# Nanobody design against the Lactococcus phage antirepressor KilAC domain-containing protein

Target sequence: MLESPDDILITQIAQDYGFSAVKFNRILNELRIQQKVNKQWVLYSRYMGKGYIGSRTQNYVDSKGQERTSITTTWKQKGRKFLYETLKKHGYLPLVEQDDLAS

Starting nanobody, numbered sequentially along the chain: EVQLVESGGGLVRAGGSLRLSCAASLRIFSGRNYTVGWFRQDPGKEREFVAAITWRYGYTSYPDSVKGRFTISKDNARNAVYLQMNNLKPEDTAVYYCAVGRGLLREAEDVKYWGQGTQVTVSS

Structure prediction before any mutation:
Amino acid sequence: MLESPDDILITQIAQDYGFSAVKFNRILNELRIQQKVNKQWVLYSRYMGKGYIGSRTQNYVDSKGQERTSITTTWKQKGRKFLYETLKKHGYLPLVEQDDLAS
Amino acid sequence: EVQLVESGGGLVRAGGSLRLSCAASLRIFSGRNYTVGWFRQDPGKEREFVAAITWRYGYTSYPDSVKGRFTISKDNARNAVYLQMNNLKPEDTAVYYCAVGRGLLREAEDVKYWGQGTQVTVSS
């Protein structure tokens, strides 16, 4: 069985650009792609419902033995293409695409 | 190496204007996805973002402290970037640095290459 890596976390995308997740989320906020609502990053409404993101739910037992649920935003291939094109317009490229300036 | 040459600094009275220029010594901007901008620095302080323009797409940005007074522009043929500074105030006094980097160019750590700096002094 091969699992498709179509849905990935923001941390993984940030790493492609050479950023921490904290910095990458701030960049997306400055570009008005996402905003922080109740301590969670959510897309601005104009980008909702376009197939850009999904959710991943994980159940776990905390240090007190209680069952808890965590919900993590994932980025689908369509959303990653949107981020790439938008970031490119504003001067950002993934590390593998960056040129050195003439030495 | 990229070499950035600033010019246009000087002494001006409050309310006056200056135009700073930054020219690259190499053919580095053609087809490349870089951002060019200006930072400024008071002695003993960190460099502060002033203006940026994305080379390929021409998006500009400014902090509130200079918005409406400063305008960044580029000249593709001369491989140059300009900062028009109007209605200057004494608090605009600083060394101004041309900067090249990637992305939004908001922090000094985003900068790959710096110019030598040019002094702007605004007297009251």

All structures and effects on binding described here are computed predictions, not measurements.

## Step 1: N33I

With N33I in CDR1, the modelled interaction gets stronger, and the mutation is carried forward. The binder's Asn33 hydrogen-bonds to the backbone of target Lys88 and rests against Gly91 and Leu93. Isoleucine gives up that bond and packs against the same residues, which suggests that nonpolar contact is worth more at this spot. Elsewhere, binder Val2 shifts from target Leu101 to Ala102, and binder Arg102 gains contact with Leu101.

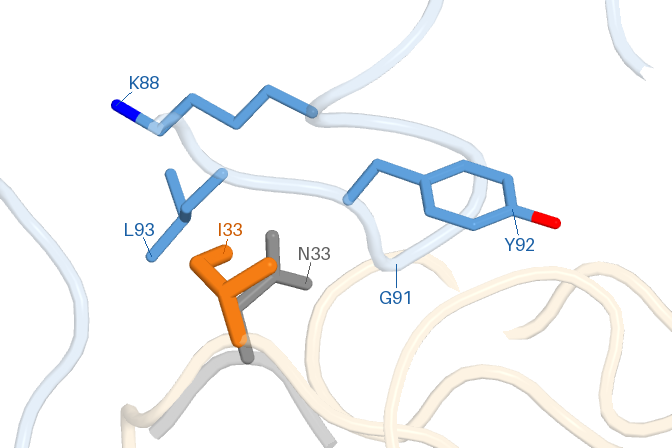
N33I beside target Lys88, Gly91 and Leu93, with the old side chain gray, the new one orange and target residues blue. In every panel, a dashed line is a polar contact in that particular model; some don't hold up in repeat predictions, and the text doesn't count them.

## Step 2: Y59L

Y59L in CDR2 ranks about level with the best design so far and is not kept. Leucine lies against target Lys89 and His90 as tyrosine does, and binder Leu104 also comes to touch His90. The ring and hydroxyl at position 59 therefore seem dispensable.

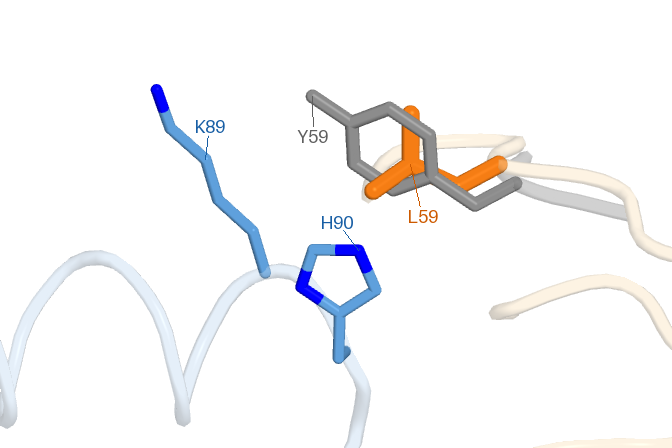
Y59L with target Lys89 and His90.

## Step 3: R56G, Y57F and Y113M

Together, R56G and Y57F in CDR2 and Y113M in CDR3 rank worse and are dropped. Gly56 removes a positive charge from beside target Lys88 but makes no lasting contact itself. Phe57 still meets target Lys89, and Met113 target Leu101, while binder Val2 loses target Ala102. Relieving charge repulsion ought to help, so a looser CDR2 or the missing ring at 113 may outweigh it, but this step cannot separate the causes.

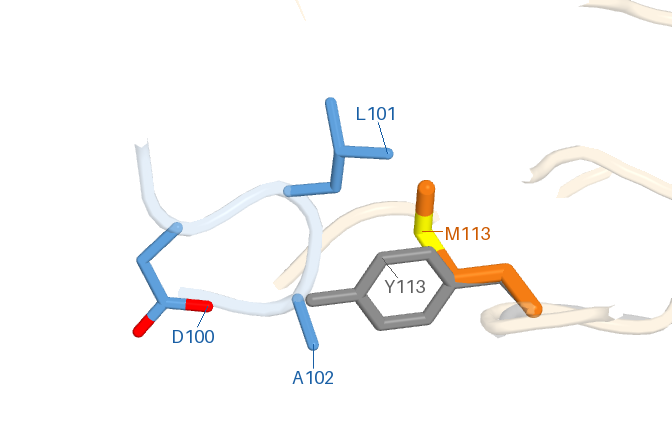
Y113M near target Asp100, Leu101 and Ala102.

## Step 4: R32K and Y113F

The pairing of R32K in CDR1 with Y113F is predicted to be harmless, but brings no gain and is not adopted. Binder Arg32 hydrogen-bonds to the backbone of target Asp100, whereas lysine lies against Asp99 and forms a salt bridge with it. Phe113 retains target Leu101 and adds Ala102. Preserving a positive charge and an aromatic ring may be enough for the target's tail, which mixes acidic and nonpolar residues.

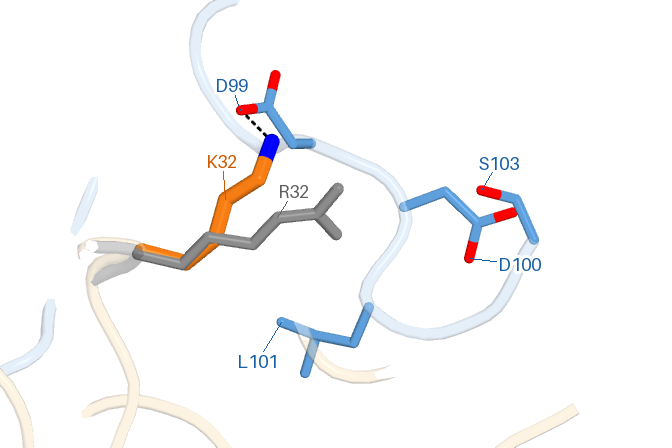
R32K with target Asp99, Asp100, Leu101 and Ser103.

## Step 5: Y57D, Y59N and D110W

The variant with Y57D, Y59N and D110W scores far below the best design so far. It cannot be placed reliably on the target, so only the old contacts offer clues. The CDR2 tyrosines that cover target Lys89 and His90 become short and polar, and CDR3 loses the Asp110 charge that pairs with target Lys23. Either loss, or the bulk of tryptophan, could be responsible.

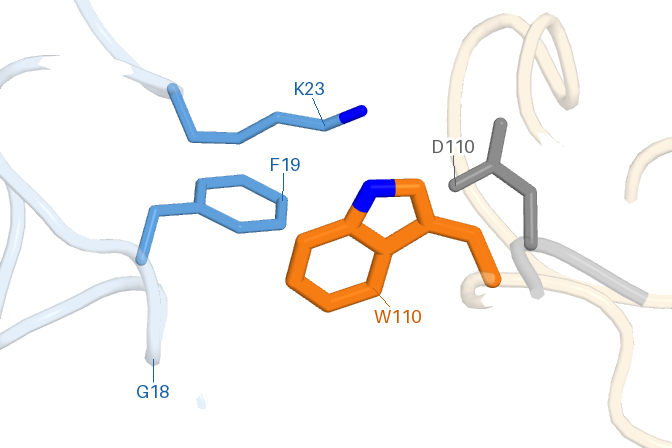
D110W near target Gly18, Phe19 and Lys23.

## Step 6: I33V, Y34I and Y57F

Combining I33V, Y34I and Y57F leaves the ranking essentially unchanged, and the set is not retained. In CDR1, Val33 keeps target Lys88, Gly91 and Leu93, and Ile34 keeps target Leu101. Phe57 reaches target Lys88 as well as Lys89, while binder Val2 parts from target Ala102. These positions appear to accept different hydrophobic shapes, though gains and losses could be cancelling.

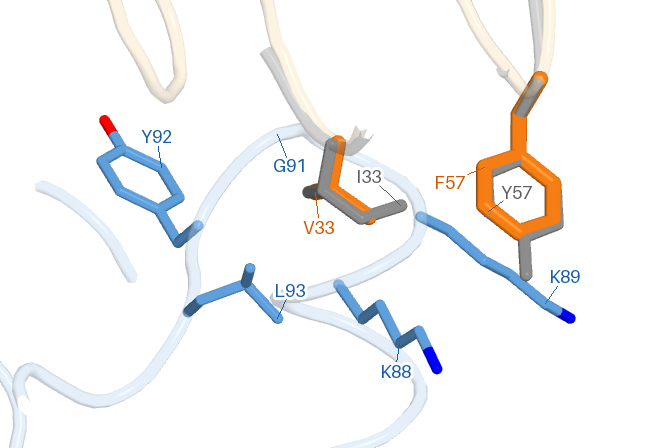
I33V and Y57F with target Lys88, Lys89, Gly91 and Leu93.

## Step 7: R102V

R102V in CDR3 is predicted to be very harmful. The binder's Arg102 lies along target Gln98 and Leu101 and hydrogen-bonds to the backbone of Asp99. With valine, no dependable binding arrangement emerges. Its short, uncharged side chain has no hydrogen-bond donor, so the loop probably loses an anchor on the acidic tail.

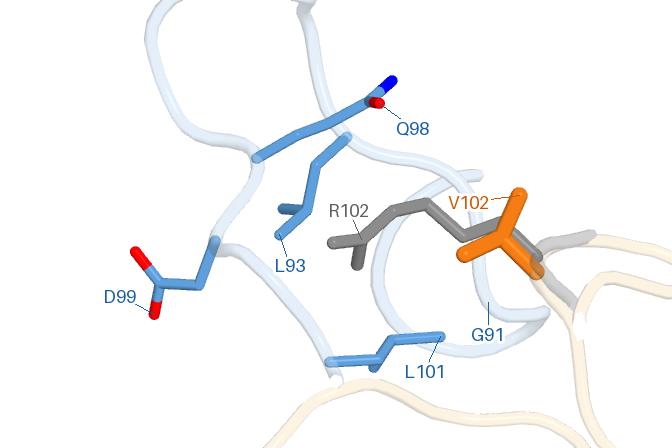
R102V with target Gln98, Asp99 and Leu101.

## Step 8: V100W

The modelled interaction holds about steady with V100W in CDR3, and valine stays. Binder Val100 only grazes target Leu101, and the much larger tryptophan finds no consistent contact. Binder Arg102 loses its hydrogen bond to the backbone of target Asp99 and its packing against Leu101. The contacts do not explain why this costs so little.

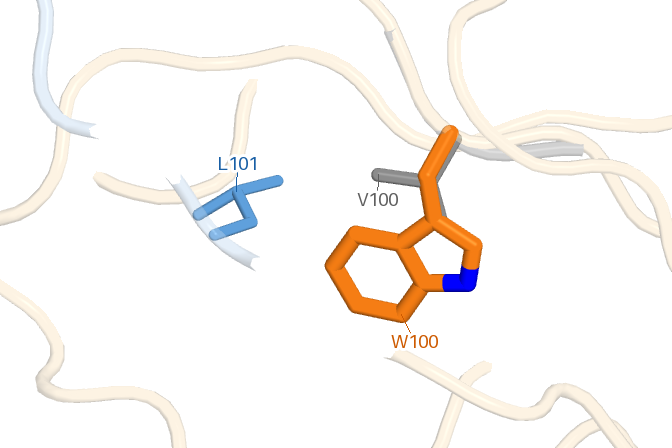
V100W and target Leu101.

## Step 9: G103Q

G103Q in CDR3 ranks far worse. Binder Gly103 forms a main-chain hydrogen bond with the backbone of target Gly91, and the glutamine variant has no trustworthy placement. Where backbones approach this closely, a side chain may not fit, or the loop may need a bend that only glycine adopts easily.

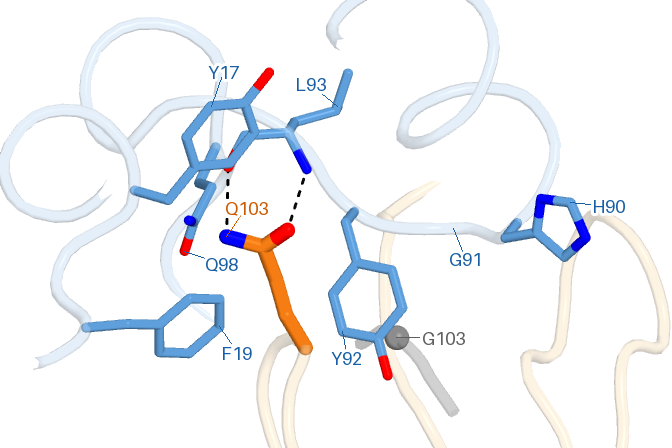
G103Q among target His90, Gly91, Tyr92 and Leu93.

## Step 10: R102H, L104F and E109H

With R102H, L104F and E109H, all in CDR3, the modelled interaction gets much weaker. The new contacts are uncertain. In the best design so far, Arg102 holds the target's tail, Leu104 sits against target Glu30 and Tyr92 with a backbone hydrogen bond to the latter, and Glu109 forms a salt bridge with target Lys23. The histidines largely remove charges that complement the target, and phenylalanine adds bulk; any of these could contribute.

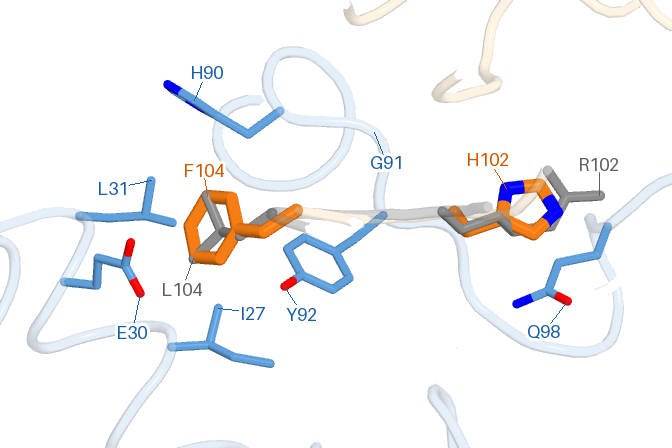
L104F and R102H with target Glu30, His90, Tyr92 and Gln98.

## Step 11: I33R

I33R puts the variant far below the best design so far. Binder Ile33 fits against target Lys88, Gly91 and Leu93, whereas arginine yields no well-defined complex. Asparagine, isoleucine and valine are all accommodated here, so the likely trouble is arginine's length, or its positive charge next to Lys88.

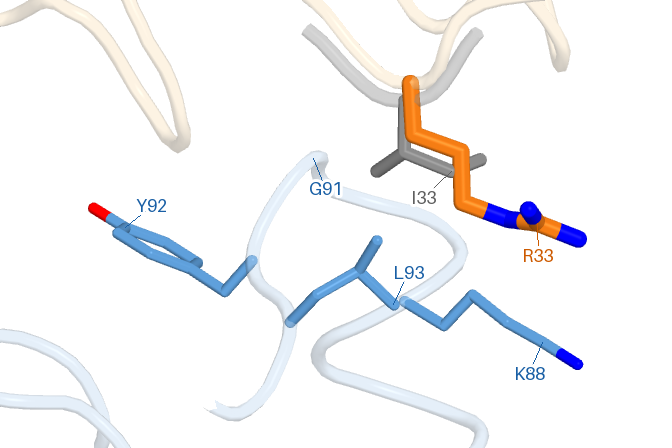
I33R beside target Lys88, Gly91, Tyr92 and Leu93.

## Step 12: I28N and Y34F

The CDR1 pair I28N and Y34F ranks better, and both join N33I in the best design so far. Ile28 touches target Leu101, but Asn28 has no regular partner on the target. Phe34 keeps the tyrosine's contact with Leu101, and binder Arg32 now packs there too. CDR1 may settle more favorably around this leucine, although neither mutation can be credited alone.

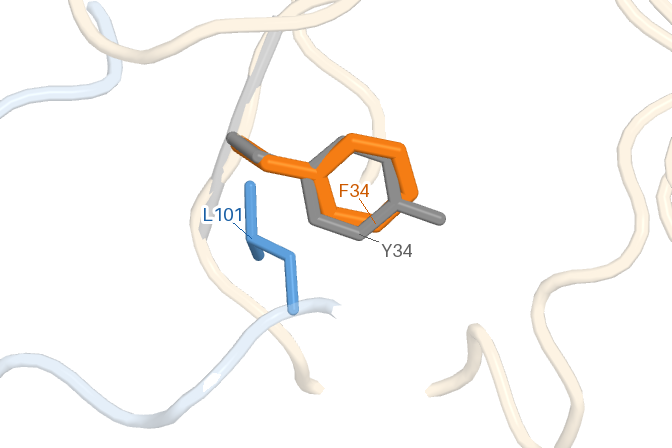
Y34F next to target Leu101.

## Step 13: Y57F, Y59I and K112N

Adding Y57F, Y59I and K112N gives a variant that scores above the best design so far and replaces it. Phe57 extends from target Lys89 to Lys88, Ile59 maintains contact with target Lys89 and His90, and binder Leu104 gains His90. In CDR3, Lys112 only brushes target Asp100 and Leu101, while Asn112 rests against Leu101.

Nonpolar CDR2 side chains plausibly suit the hydrocarbon stems of the target's lysines. However, Y57F also appears in earlier combinations that bring no gain, so the benefit belongs to the set.

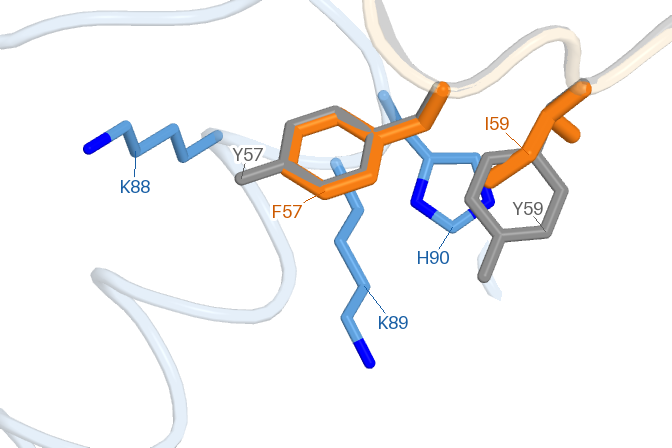
Y59I and Y57F with target Lys88, Lys89 and His90.

## Step 14: F34Y, R56G and R102K

F34Y, R56G and R102K are together predicted to be very harmful, and the variant's position on the target is unresolved. Tyr34 restores a residue that earlier designs accommodate against target Leu101, and Gly56 again removes the charge near target Lys88. Binder Arg102 at this stage hydrogen-bonds to target Gln98 and the Asp99 backbone and forms a salt bridge with Asp99. Lysine keeps the charge but lacks arginine's branched hydrogen-bonding head, making it a plausible but unproven cause.

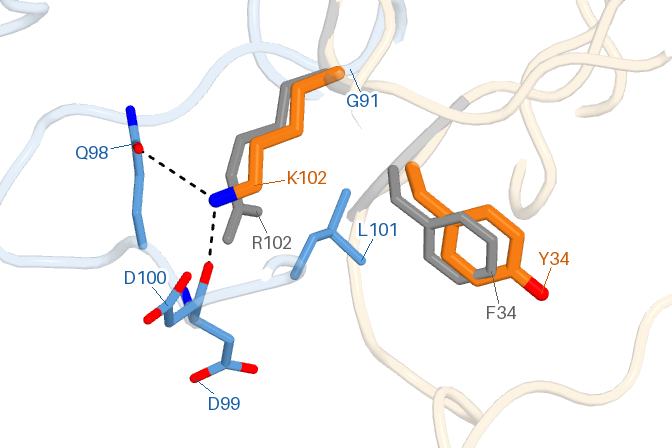
R102K and F34Y near target Gln98, Asp99, Asp100 and Leu101.

## Step 15: T35S, R102H and L104I

The design ranks far worse with T35S, R102H and L104I. His102 still touches target Gln98 and Leu101 but lacks arginine's hydrogen bonds and salt bridge. Ile104 keeps target His90 and Tyr92, including the backbone bond, yet loses Ile27 and Glu30 on the target helix. In CDR1, Thr35 skims target His90 and Gly91 and Ser35 only Gly91, while Arg32 loses its bond to the backbone of target Leu101. The CDR3 losses look the likeliest explanation, though their shares are unknown.

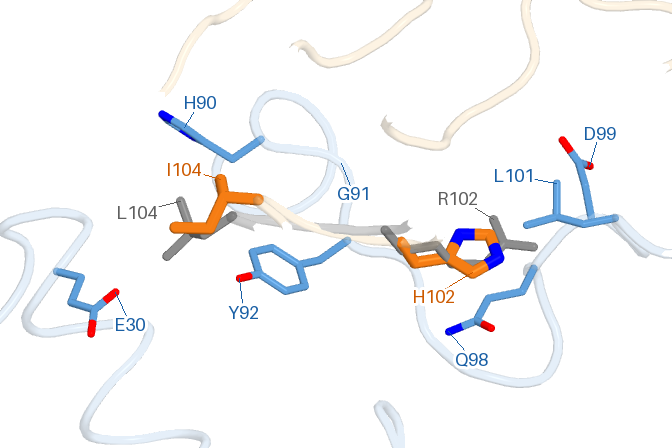
L104I and R102H with target Glu30, Tyr92, Gln98 and Asp99.

## Step 16: R102W, L104Q and E109D

R102W, L104Q and E109D make the modelled interaction much weaker, leaving no reliable structure to inspect. Tryptophan cannot reproduce arginine's salt bridge with target Asp99. Glutamine brings a polar group to where leucine meets target Ile27 and Tyr92, and aspartate shortens the reach toward target Lys23. Each could loosen the hold of CDR3.

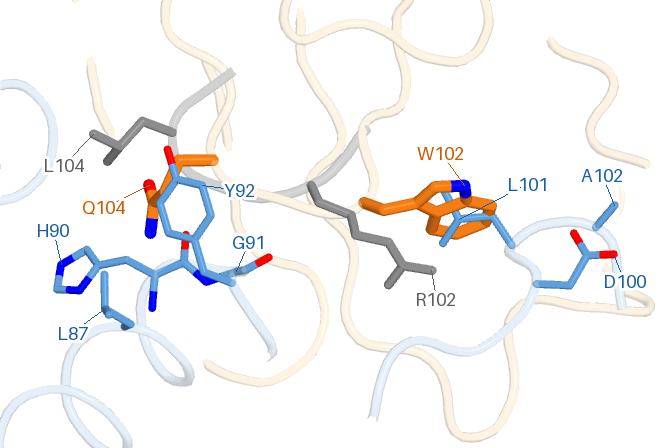
R102W and L104Q, laid onto the earlier design's pose, with target His90, Gly91, Tyr92 and Leu101.

## Step 17: G103L

On its own, G103L scores far below the best design so far. No credible complex is predicted once the glycine that bonds to the backbone of target Gly91 is replaced. Nonpolar leucine fares like polar glutamine, which points to limited space or loop geometry more than to polarity.

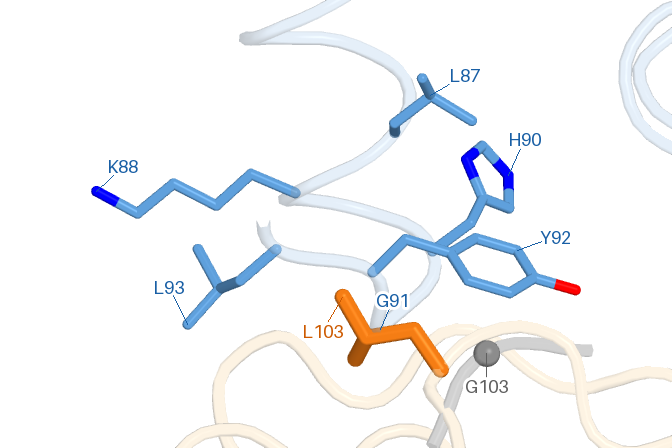
G103L, superimposed on the earlier design's pose, with target His90, Gly91, Tyr92 and Leu93.

## Step 18: L26V and G103D

L26V in CDR1 combined with G103D ranks far worse, and how the variant would sit on the target is unclear. Binder Leu26 has only a glancing contact with target Leu101. Given the single mutations at position 103, disturbed backbone pairing with target Gly91 is the more probable cause.

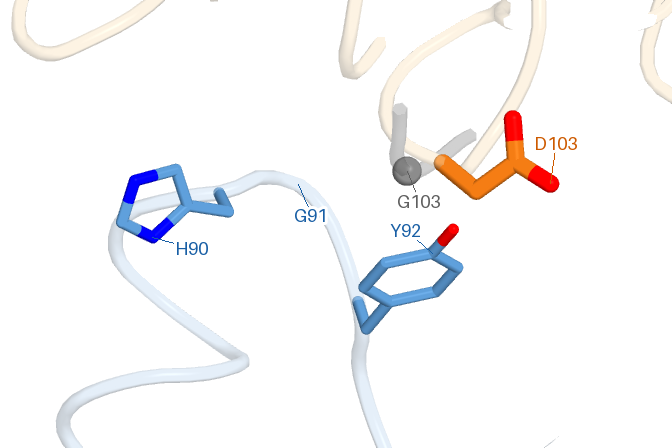
G103D, overlaid on the earlier design's pose, with target His90, Gly91 and Tyr92.

## Step 19: L26Y, R32Y and G103Y

Introducing L26Y, R32Y and G103Y is predicted to do great harm, and the new contacts cannot be assigned. Losing binder Gly103 opposite target Gly91 may be sufficient. The variant also gives up Arg32, which forms a salt bridge with target Asp99 and hydrogen-bonds to the backbone of Asp100, Leu101 and Ser103. Any effect at the peripheral position 26 is hidden by these changes.

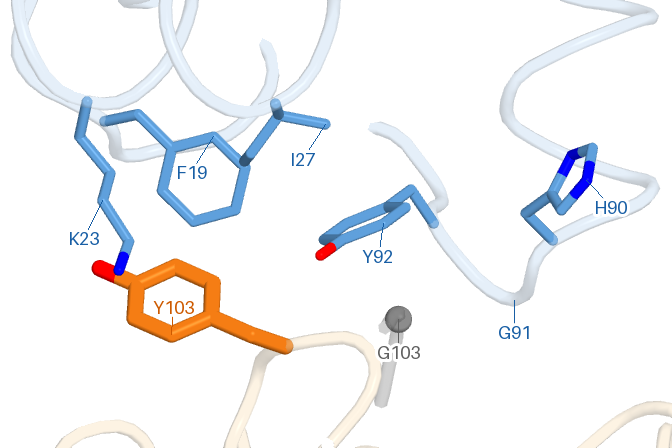
G103Y among target Phe19, Lys23, Ile27, Gly91 and Tyr92.

## The final design and what the target favors

The best design overall comes from step 13. It carries I28N, N33I, Y34F, Y57F, Y59I and K112N, and ranks far better than the starting nanobody.

Final sequence: EVQLVESGGGLVRAGGSLRLSCAASLRNFSGRIFTVGWFRQDPGKEREFVAAITWRFGITSYPDSVKGRFTISKDNARNAVYLQMNNLKPEDTAVYYCAVGRGLLREAEDVNYWGQGTQVTVSS

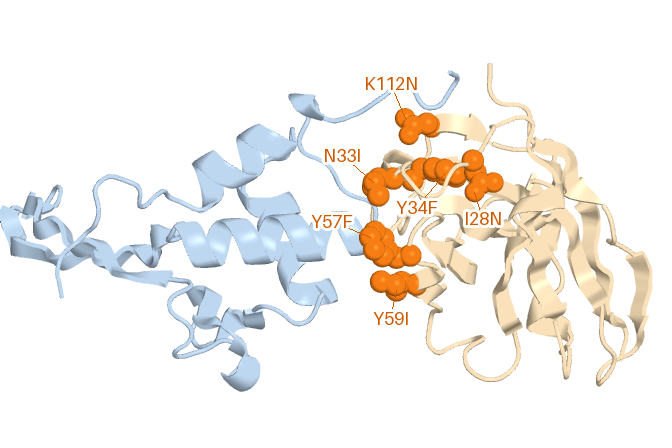
The whole final complex, with the target pale blue, the binder pale orange and side chains that differ from the start as orange spheres.

The predictions favor preserving the center of CDR3: arginine at 102 for target Gln98 and Asp99, and glycine at 103 for backbone pairing with target Gly91. Single mutations support both choices. Leucine at 104, spanning target Ile27, Glu30, His90 and Tyr92, also looks worth keeping, as do the acidic residues at 109 and 110 facing target Lys23, though that evidence comes from combinations. Binder Arg106 forms a salt bridge with target Glu30 and is untested.

Around this core, the predictions favor a compact hydrophobic residue at 33 and nonpolar side chains at 57 and 59 against target Lys88, Lys89 and His90. The target's tail is best served by a positive residue at binder position 32, with hydrophobic packing from 34 and 113 around its Leu101. These surrounding positions allow some variety, and the modelled gains all come from mutations outside the core.

The predictions argue most clearly against replacing binder Gly103 or Arg102 and against arginine at 33. Less directly, they disfavor short polar residues at 57 and 59, and glycine at 56, despite the apparent repulsion between binder Arg56 and target Lys88.